The target was an ASCH domain-containing protein from Actinomycetes, and the sequence used may cover just one of its domains.

Target sequence: MTKPTTPPLSEIPRGEYAFPGPLRDSLVEAILSGVKTATTCLLAQFDKGEDPCNQLGSLEAVIDSNGNVACVTRTLEVQIVRLGDVTDEHAIAEGEGYRTAAEWRAGHEDFWRSEEFVTSYGELQLDDDTLVVCCRFAVDPRYPVNATS

The site combined hydrophobic patches, around target Phe19 and around Phe111, Phe117 and Tyr121, with acidic residues such as Glu16, Glu50, Glu60 and Glu96. A 65-residue minibinder faced it with two helices.

Starting binder: MAEAEGLSAEEIEEEVREMLEEARRYLEYLAARGVSKRAWLRFLYYFLIGLKMWLREVRKRRRRQ

The two are predicted to dock like this:
Amino acid sequence: MTKPTTPPLSEIPRGEYAFPGPLRDSLVEAILSGVKTATTCLLAQFDKGEDPCNQLGSLEAVIDSNGNVACVTRTLEVQIVRLGDVTDEHAIAEGEGYRTAAEWRAGHEDFWRSEEFVTSYGELQLDDDTLVVCCRFAVDPRYPVNATS
Amino acid sequence: MAEAEGLSAEEIEEEVREMLEEARRYLEYLAARGVSKRAWLRFLYYFLIGLKMWLREVRKRRRRQ
């Protein structure tokens, strides 16, 4: 039995996907089943001097629609890639129903160009050379899984 | 079949307004908890997608009268 530090659940940041309800339920289930193993944000969303690769190994407590922890995820991979190089495999791993990078990109660019996003980060140059941070993650087996509650 | 079908346009609009107000309070709760800006925007991304999908489903129920 390895003895690396296993933070108590109370110290693990809570991760919330969508408003509680059917979409959160489906995203949580996608995480629990291994359908959703990826997430993405723009490199521009990181502060100056902040290294996105510091996310490697980070933990997140995934919150279900009842406010309970469904599982803890661990970030397994962090890659900074060009938006134009995002693969179909990554798009599928996002677990949101996209089957291609083109579908994934269209949906995400709609958000990145939205007033909601621009209010937070300003108007950003979005083209094939835009850098994105692609993370892979999985359920951490050191913590209980509570599929529903 | 537990629920009555069909909502008036006014009832649908009120449900949407209530959902948006609840979402605003939930975003304030997240901000007060000190979630990172990236975590907040990730939540908002899925929230907005989910709201659009929910509105389409509600509009389908209205068409049934």

Every structure and binding effect described here was a computational prediction, not a measurement. In each step, mutations were made in the current lead, the best binder so far, and the variant was compared with it.

## Step 1: p.Ala23Asn and p.Arg42Pro

Binder Ala23, in helix 1, grazed target Phe19. Binder Arg42, in helix 2, packed against and hydrogen-bonded to target Tyr17 and formed a salt bridge with Glu60. With both mutations, predicted binding came out weaker than for the starting design, which remained the current lead. No reliable pose emerged. Proline cannot form those side-chain bonds and disrupts helices, but its effect was not isolated.

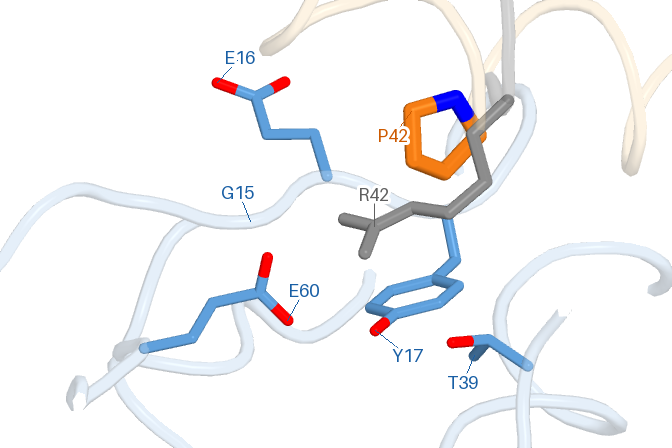
Position 42 in p.Arg42Pro (old side chain gray, new orange), with target Gly15, Glu16, Tyr17, Thr39 and Glu60 in blue. These views use one predicted model apiece and draw its polar contacts as dashes; the description keeps to bonds found in a majority of the models.

## Step 2: p.Lys37Leu

Binder Lys37, in helix 2, lay against target Ser120 and Tyr121 and hydrogen-bonded to the Ser120 backbone. With leucine there, the modelled association seemed to deteriorate sharply. The binder could not be placed with confidence, perhaps because leucine lacks lysine's reach and polar tip.

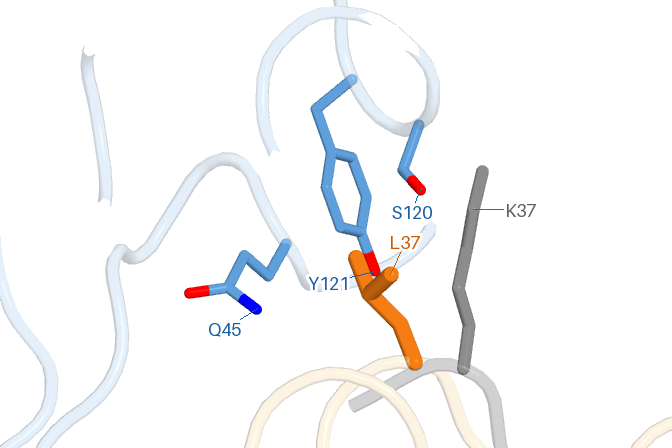
The p.Lys37Leu variant laid onto the earlier pose, near target Gln45, Ser120 and Tyr121.

## Step 3: p.Tyr29Phe

Binder Tyr29, in helix 1, only brushed target Arg14 and Glu16. All told, the variant was predicted to bind far more weakly. Its pose was uncertain, and such slight contacts did not explain the cost of removing one hydroxyl.

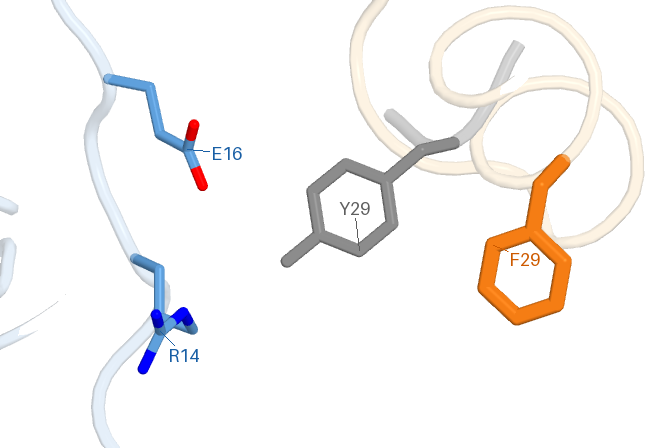
The p.Tyr29Phe variant superposed on the earlier pose, beside target Arg14 and Glu16.

## Step 4: p.Tyr26Asn and p.Leu41Tyr

Binder Tyr26, in helix 1, hydrogen-bonded to target Glu16 and Arg24 and packed against Glu16, Phe19 and Pro20. Binder Leu41, in helix 2, nestled against target Phe111, Phe117 and Tyr121. Bearing both substitutions, the binder was expected to bind much less strongly. No dependable pose was found. Asparagine may have covered too little surface, while tyrosine may have crowded the aromatic patch.

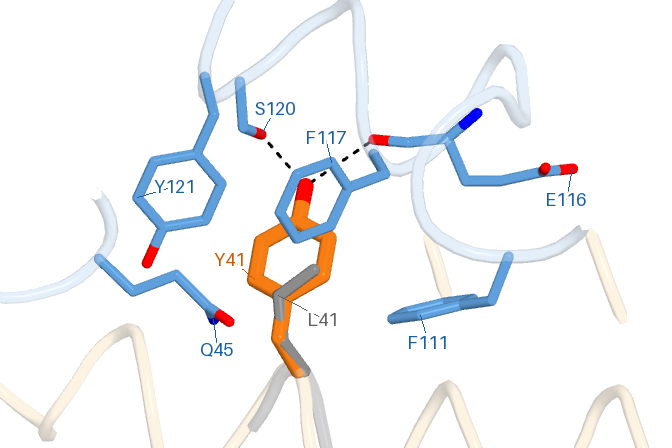
The p.Leu41Tyr site among target Gln45, Phe111, Glu116, Phe117, Ser120 and Tyr121.

## Step 5: p.Tyr26Asn

Here binder Tyr26 alone was replaced, with its ring on target Phe19 and Pro20. If only this mutation was made, predicted binding was likely to be poorer. The pose again stayed unresolved, plausibly for want of the ring. The smaller loss than in step 4 suggested that p.Leu41Tyr had carried its own cost.

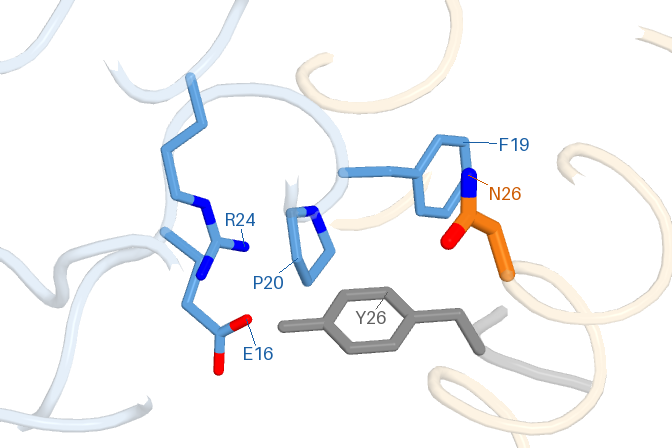
The p.Tyr26Asn site with target Glu16, Phe19, Pro20 and Arg24.

## Step 6: p.Tyr26Arg and p.Phe47Arg

Binder Tyr26 and Phe47, one on each helix, both rested on target Phe19. In predicted binding, the two arginines presumably made the binder inferior to the current lead. No trustworthy placement resulted. Charged groups were probably poor substitutes for rings around a hydrophobic residue.

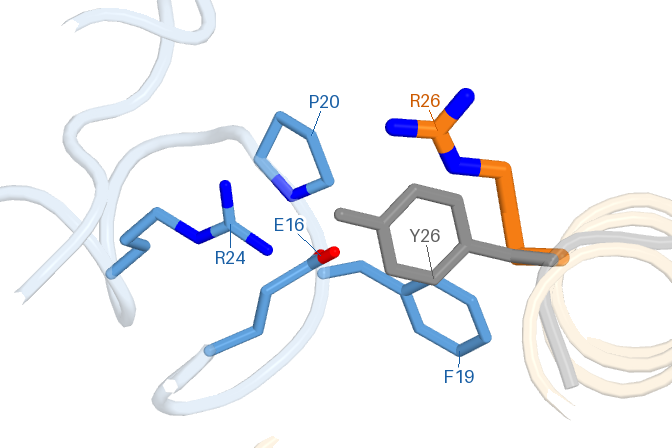
The p.Tyr26Arg site facing target Glu16, Phe19, Pro20 and Arg24.

## Step 7: p.Arg33Phe

Binder Arg33, in helix 1, formed a salt bridge with target Glu16 and lay against the like-charged Arg14. With phenylalanine, computed binding came out far weaker than for the current lead. The pose was uncertain. Losing the salt bridge may have outweighed any relief from repulsion.

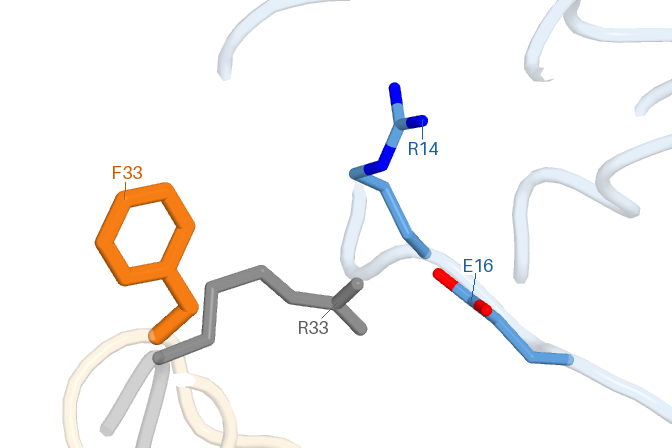
The p.Arg33Phe variant laid onto the earlier pose, near target Arg14 and Glu16.

## Step 8: p.Tyr29Gln and p.Arg38Glu

Binder Tyr29 skimmed target Arg14 and Glu16, while binder Arg38, in helix 2, packed against target Gln45 and Phe46 and paired with Glu50. With these mutations, the predicted association seemed to deteriorate greatly. No convincing pose remained. Glutamate could have repelled target Glu50, although step 3 had shown that position 29 was sensitive too.

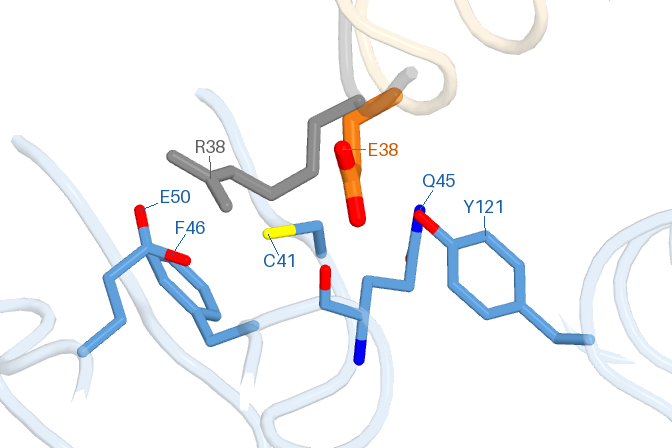
The p.Arg38Glu site superposed on the earlier pose, with target Cys41, Gln45, Phe46, Glu50 and Tyr121.

## Step 9: p.Arg33Gln and p.Lys37Ser

Binder Arg33 paired with target Glu16, and binder Lys37 reached the backbone of target Ser120. Overall, this variant bound far more weakly in the prediction and had no clear pose. Both replacements were polar but shorter and uncharged, suggesting that polarity alone was insufficient at one or both positions.

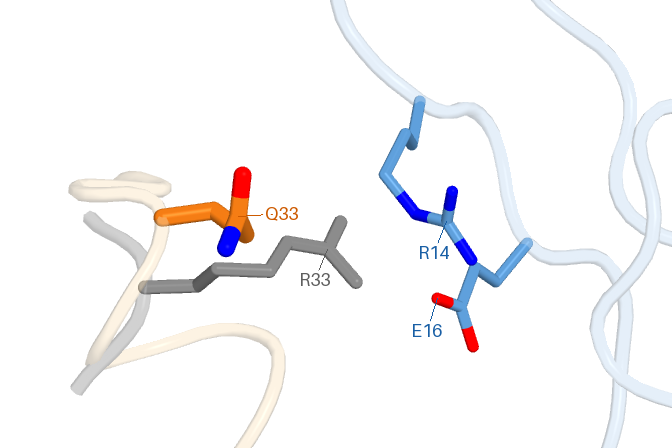
The p.Arg33Gln site laid onto the earlier pose, beside target Arg14 and Glu16.

## Step 10: p.Tyr26Leu and p.Tyr46Trp

Binder Tyr26 bonded to target Glu16 and Arg24. Binder Tyr46, in helix 2, packed against target Tyr17, Ala18, Leu27 and Glu96 and hydrogen-bonded to Lys36 and Glu96. Carrying both substitutions, the binder was predicted to bind much less strongly. Its placement was unreliable. Both hydroxyls were gone, and tryptophan may have been too bulky.

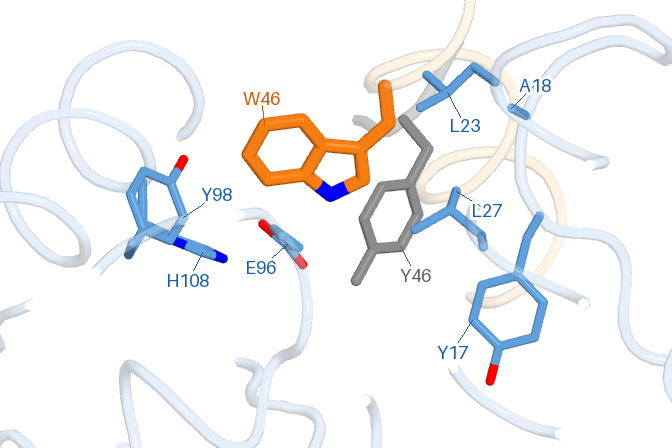
The p.Tyr46Trp site superposed on the earlier pose, among target Tyr17, Ala18, Leu27, Glu96 and neighbors.

## Step 11: p.Arg33Met and p.Arg38Tyr

Binder Arg33 and Arg38 formed salt bridges with target Glu16 and Glu50, respectively. If both were replaced, computed binding was likely to be far poorer. The model settled on no firm pose, possibly because neutral side chains could not supply either charge pair.

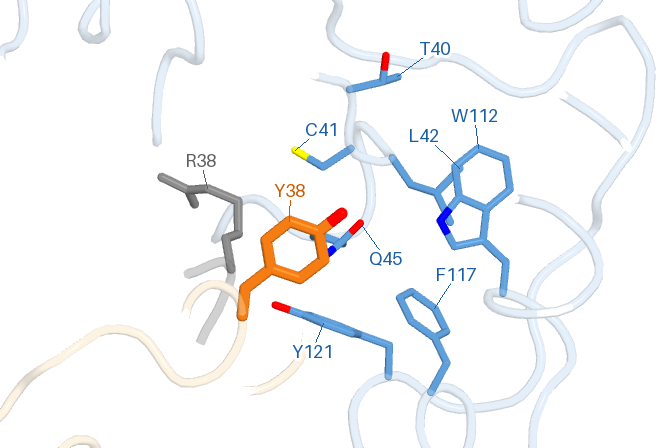
The p.Arg38Tyr site laid onto the earlier pose, near target Gln45, Phe117, Tyr121 and neighbors.

## Step 12: p.Tyr26Lys and p.Arg42Tyr

Binder Tyr26 covered target Phe19 and Pro20, and binder Arg42 engaged target Tyr17 and Glu60. In modelled binding, this pair presumably left the binder far inferior to the current lead, still the starting design. The pose was undetermined. Losing the ring at 26, the charge at 42, or both could have been responsible.

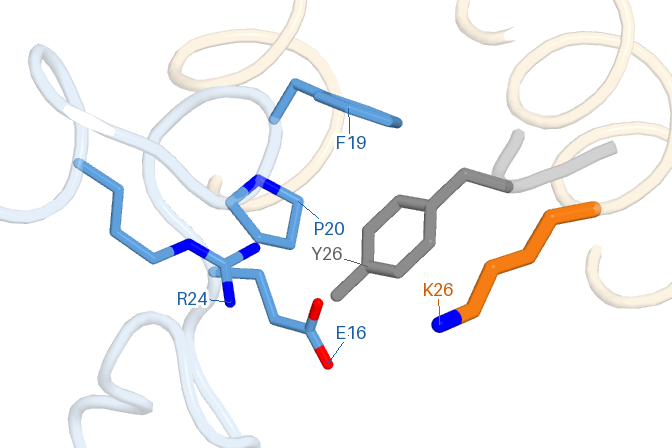
The p.Tyr26Lys site superposed on the earlier pose, with target Glu16, Phe19, Pro20 and Arg24.

## Step 13: p.Leu48Val and p.Ile49Ala

In helix 2, binder Leu48 packed against target Phe111 and Glu116, and binder Ile49 grazed target Tyr98. With both mutations, predicted binding came out stronger, and the variant became the current lead.

Binder Val48 had no consistent contact, and Ala49 just brushed target Glu96. Elsewhere, binder Met19 gained packing on target Pro22 and Leu23, and binder Met53 on target Ser26, while binder Tyr45 and Tyr46 lost hydrogen bonds to target Tyr98 and Glu96, respectively. Smaller side chains may have let the helices settle differently, though neither mutation was tested alone.

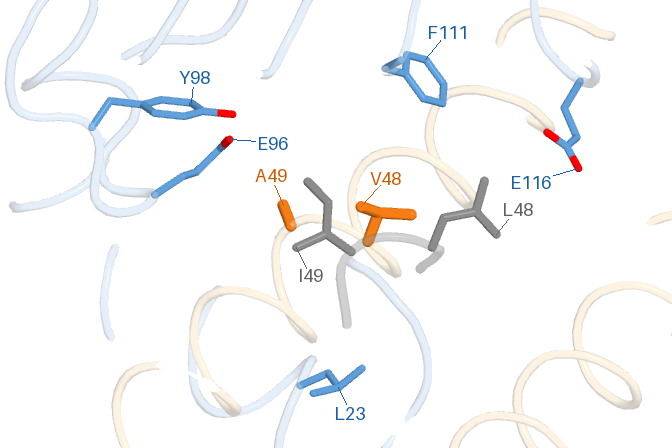
The p.Leu48Val and p.Ile49Ala sites with target Leu23, Glu96, Tyr98, Phe111 and Glu116.

## Step 14: p.Trp40Arg and p.Phe47Tyr

Binder Trp40, in helix 2, had no lasting target contact, while binder Phe47 lay against target Phe19 and Leu23. With these mutations, the computed association seemed to improve, and both were carried forward.

Binder Arg40 grazed target Ser120, and binder Tyr47 kept the ring's contacts and added target Ala18. Binder Arg24 gained a salt bridge with target Glu116, although binder Tyr26 lost its bond to target Glu16. Broader aromatic packing or added positive charge near an acidic site could have helped.

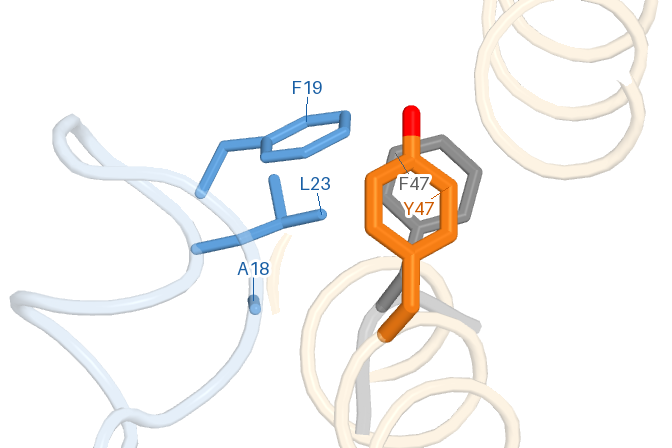
The p.Phe47Tyr site against target Ala18, Phe19 and Leu23.

## Step 15: p.Leu20Arg

Binder Leu20, in helix 1, made only glancing contact with target Glu116. On balance, the variant was predicted to bind far more weakly and was not kept.

Binder Arg20 formed salt bridges with target Glu115 and Glu116, but the pose shifted. Binder Arg24 lost target Glu116, and binder Met19 lost target Leu23. The new charge pairs apparently displaced existing contacts instead of adding to them.

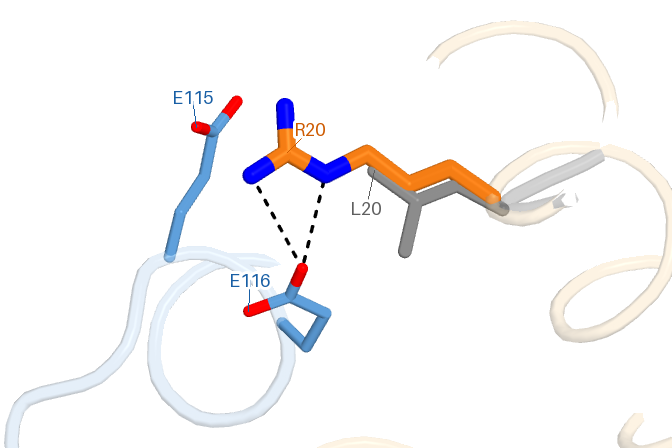
The p.Leu20Arg site near target Glu115 and Glu116, with the old binder laid onto the new pose.

## Step 16: p.Phe43Met

Binder Phe43, in helix 2, packed against target Ala18 and Phe19. Bearing methionine, the binder was expected to bind less strongly, so the current lead stood.

Binder Met43 touched target Glu16 instead. Binder Tyr46 picked up target Ala18, but binder Glu22 lost target Phe19. A flexible chain probably supported this hydrophobic patch less well than a flat ring.

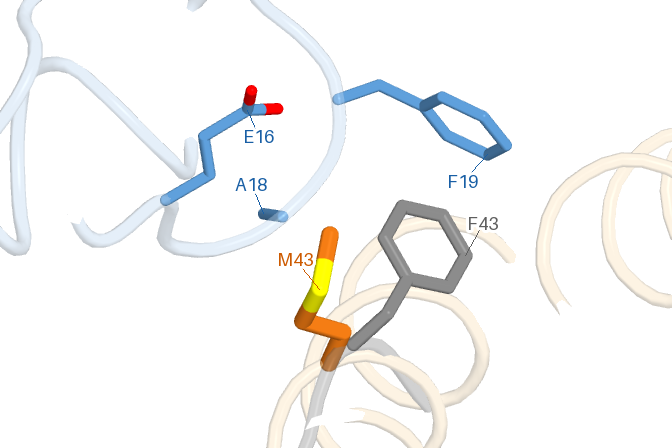
The p.Phe43Met site with target Glu16, Ala18 and Phe19.

## Step 17: p.Arg38Phe and p.Met53Glu

Binder Arg38 contacted target Phe46 and Glu50, and binder Met53, in helix 2, packed against target Ser26, Leu27 and Glu96. If both mutations were made, predicted binding was likely to be poorer, and neither was retained.

In a shifted pose, binder Phe38 packed against target Thr39, Cys41, Phe46, Gln55, Val133 and Cys135, while binder Glu53 made no stable contact. The new packing evidently did not offset the losses, which included the salt bridge. Glutamate near target Glu96 may also have been repelled.

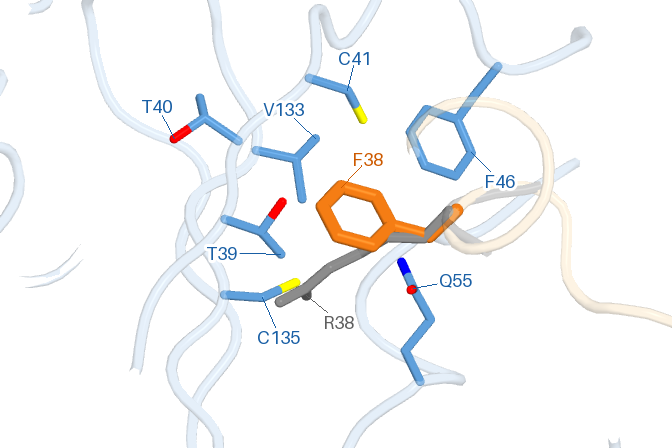
The p.Arg38Phe site among target Thr39, Cys41, Phe46, Val133 and neighbors, with the old binder laid onto the new pose.

## Step 18: p.Val48Gly

In the current lead, binder Val48 now rested on target Phe111. In predicted binding, glycine presumably made the binder far inferior, and valine stayed.

Binder Gly48 held no contact, and binder Leu44 lost target Phe117. Trimming leucine to valine had been compatible with a gain, but removing the side chain probably left a gap and loosened the helix.

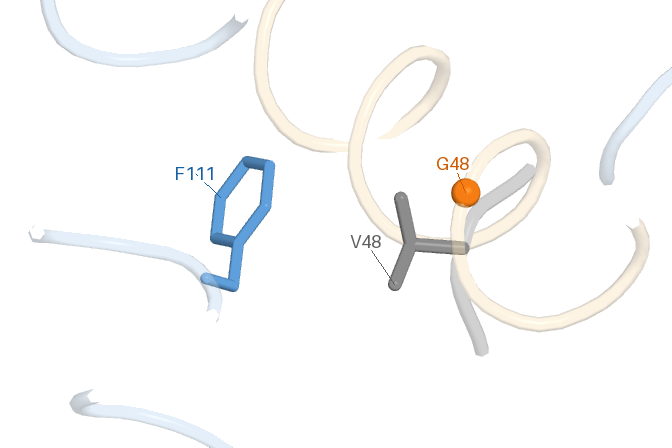
The p.Val48Gly site beside target Phe111.

## Step 19: p.Tyr45Lys

Binder Tyr45, in helix 2, hydrogen-bonded to target Glu94, Glu96 and His108 and packed against Glu96, His108 and Phe111. With lysine, modelled binding came out stronger than for the current lead, and the mutation was kept.

Binder Lys45 still lay against target Phe111, while forming a salt bridge with Glu94 and a hydrogen bond to the Thr40 backbone. Binder Arg42 traded its bond to target Tyr17 for one to the Glu16 backbone. Lysine likely suited this acidic pocket by pairing a hydrophobic stem with a charged tip.

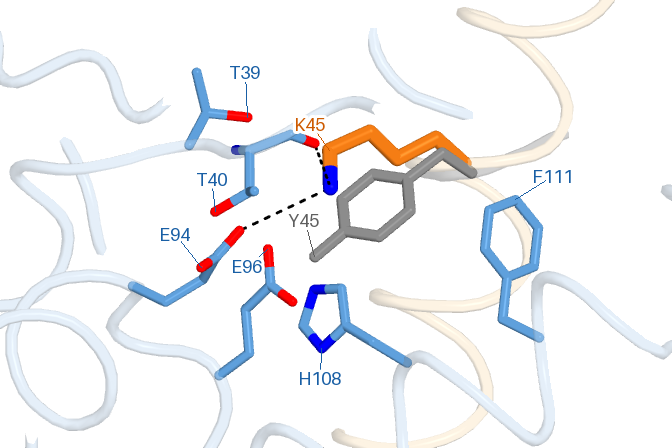
The p.Tyr45Lys site among target Thr39, Thr40, Glu94, Glu96, His108 and Phe111.

## The resulting design and its target

The step 19 variant was the best overall, carrying p.Trp40Arg, p.Tyr45Lys, p.Phe47Tyr, p.Leu48Val and p.Ile49Ala. It was predicted to bind far better than the starting design, with a confidently modelled interface.

Final binder: MAEAEGLSAEEIEEEVREMLEEARRYLEYLAARGVSKRARLRFLKYYVAGLKMWLREVRKRRRRQ

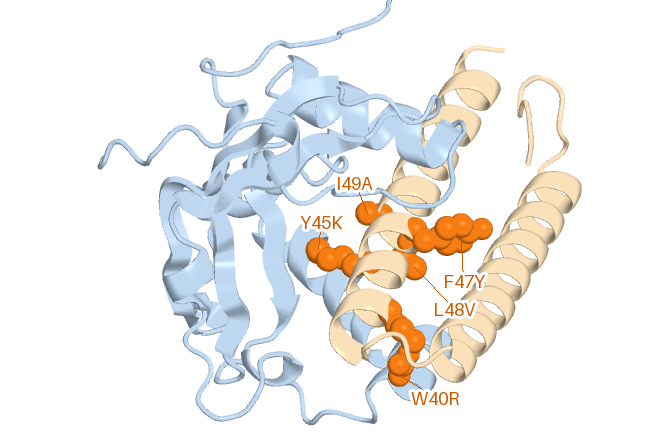
The whole final complex, with the target pale blue, the binder pale orange and side chains differing from the start as orange spheres.

The predictions favored an interface carried mainly by helix 2. Aromatic rings at binder positions 26, 43 and 47 surrounded target Phe19, while binder Tyr46 and Met53 covered target Leu27. Aliphatic side chains at binder 41, 44 and 48 met the patch of target Phe111, Phe117 and Tyr121, with a small residue alongside at 49.

They also favored long, positive side chains facing the target's acids: binder Arg24 with Glu115 and Glu116, Arg38 with Glu50, Arg42 with Glu60, and Lys45 with Glu94. Binder Tyr29, Arg33 and Lys37 were best left alone, since each single replacement was costly.

The predictions disfavored removing the rings around target Phe19, placing proline or glycine in helix 2, and introducing acids near target glutamates, although several of these changes were tested only in pairs. Extra contacts did not ensure a predicted gain, since the variants with arginine at 20 or phenylalanine at 38 shifted the pose and gave up existing interactions.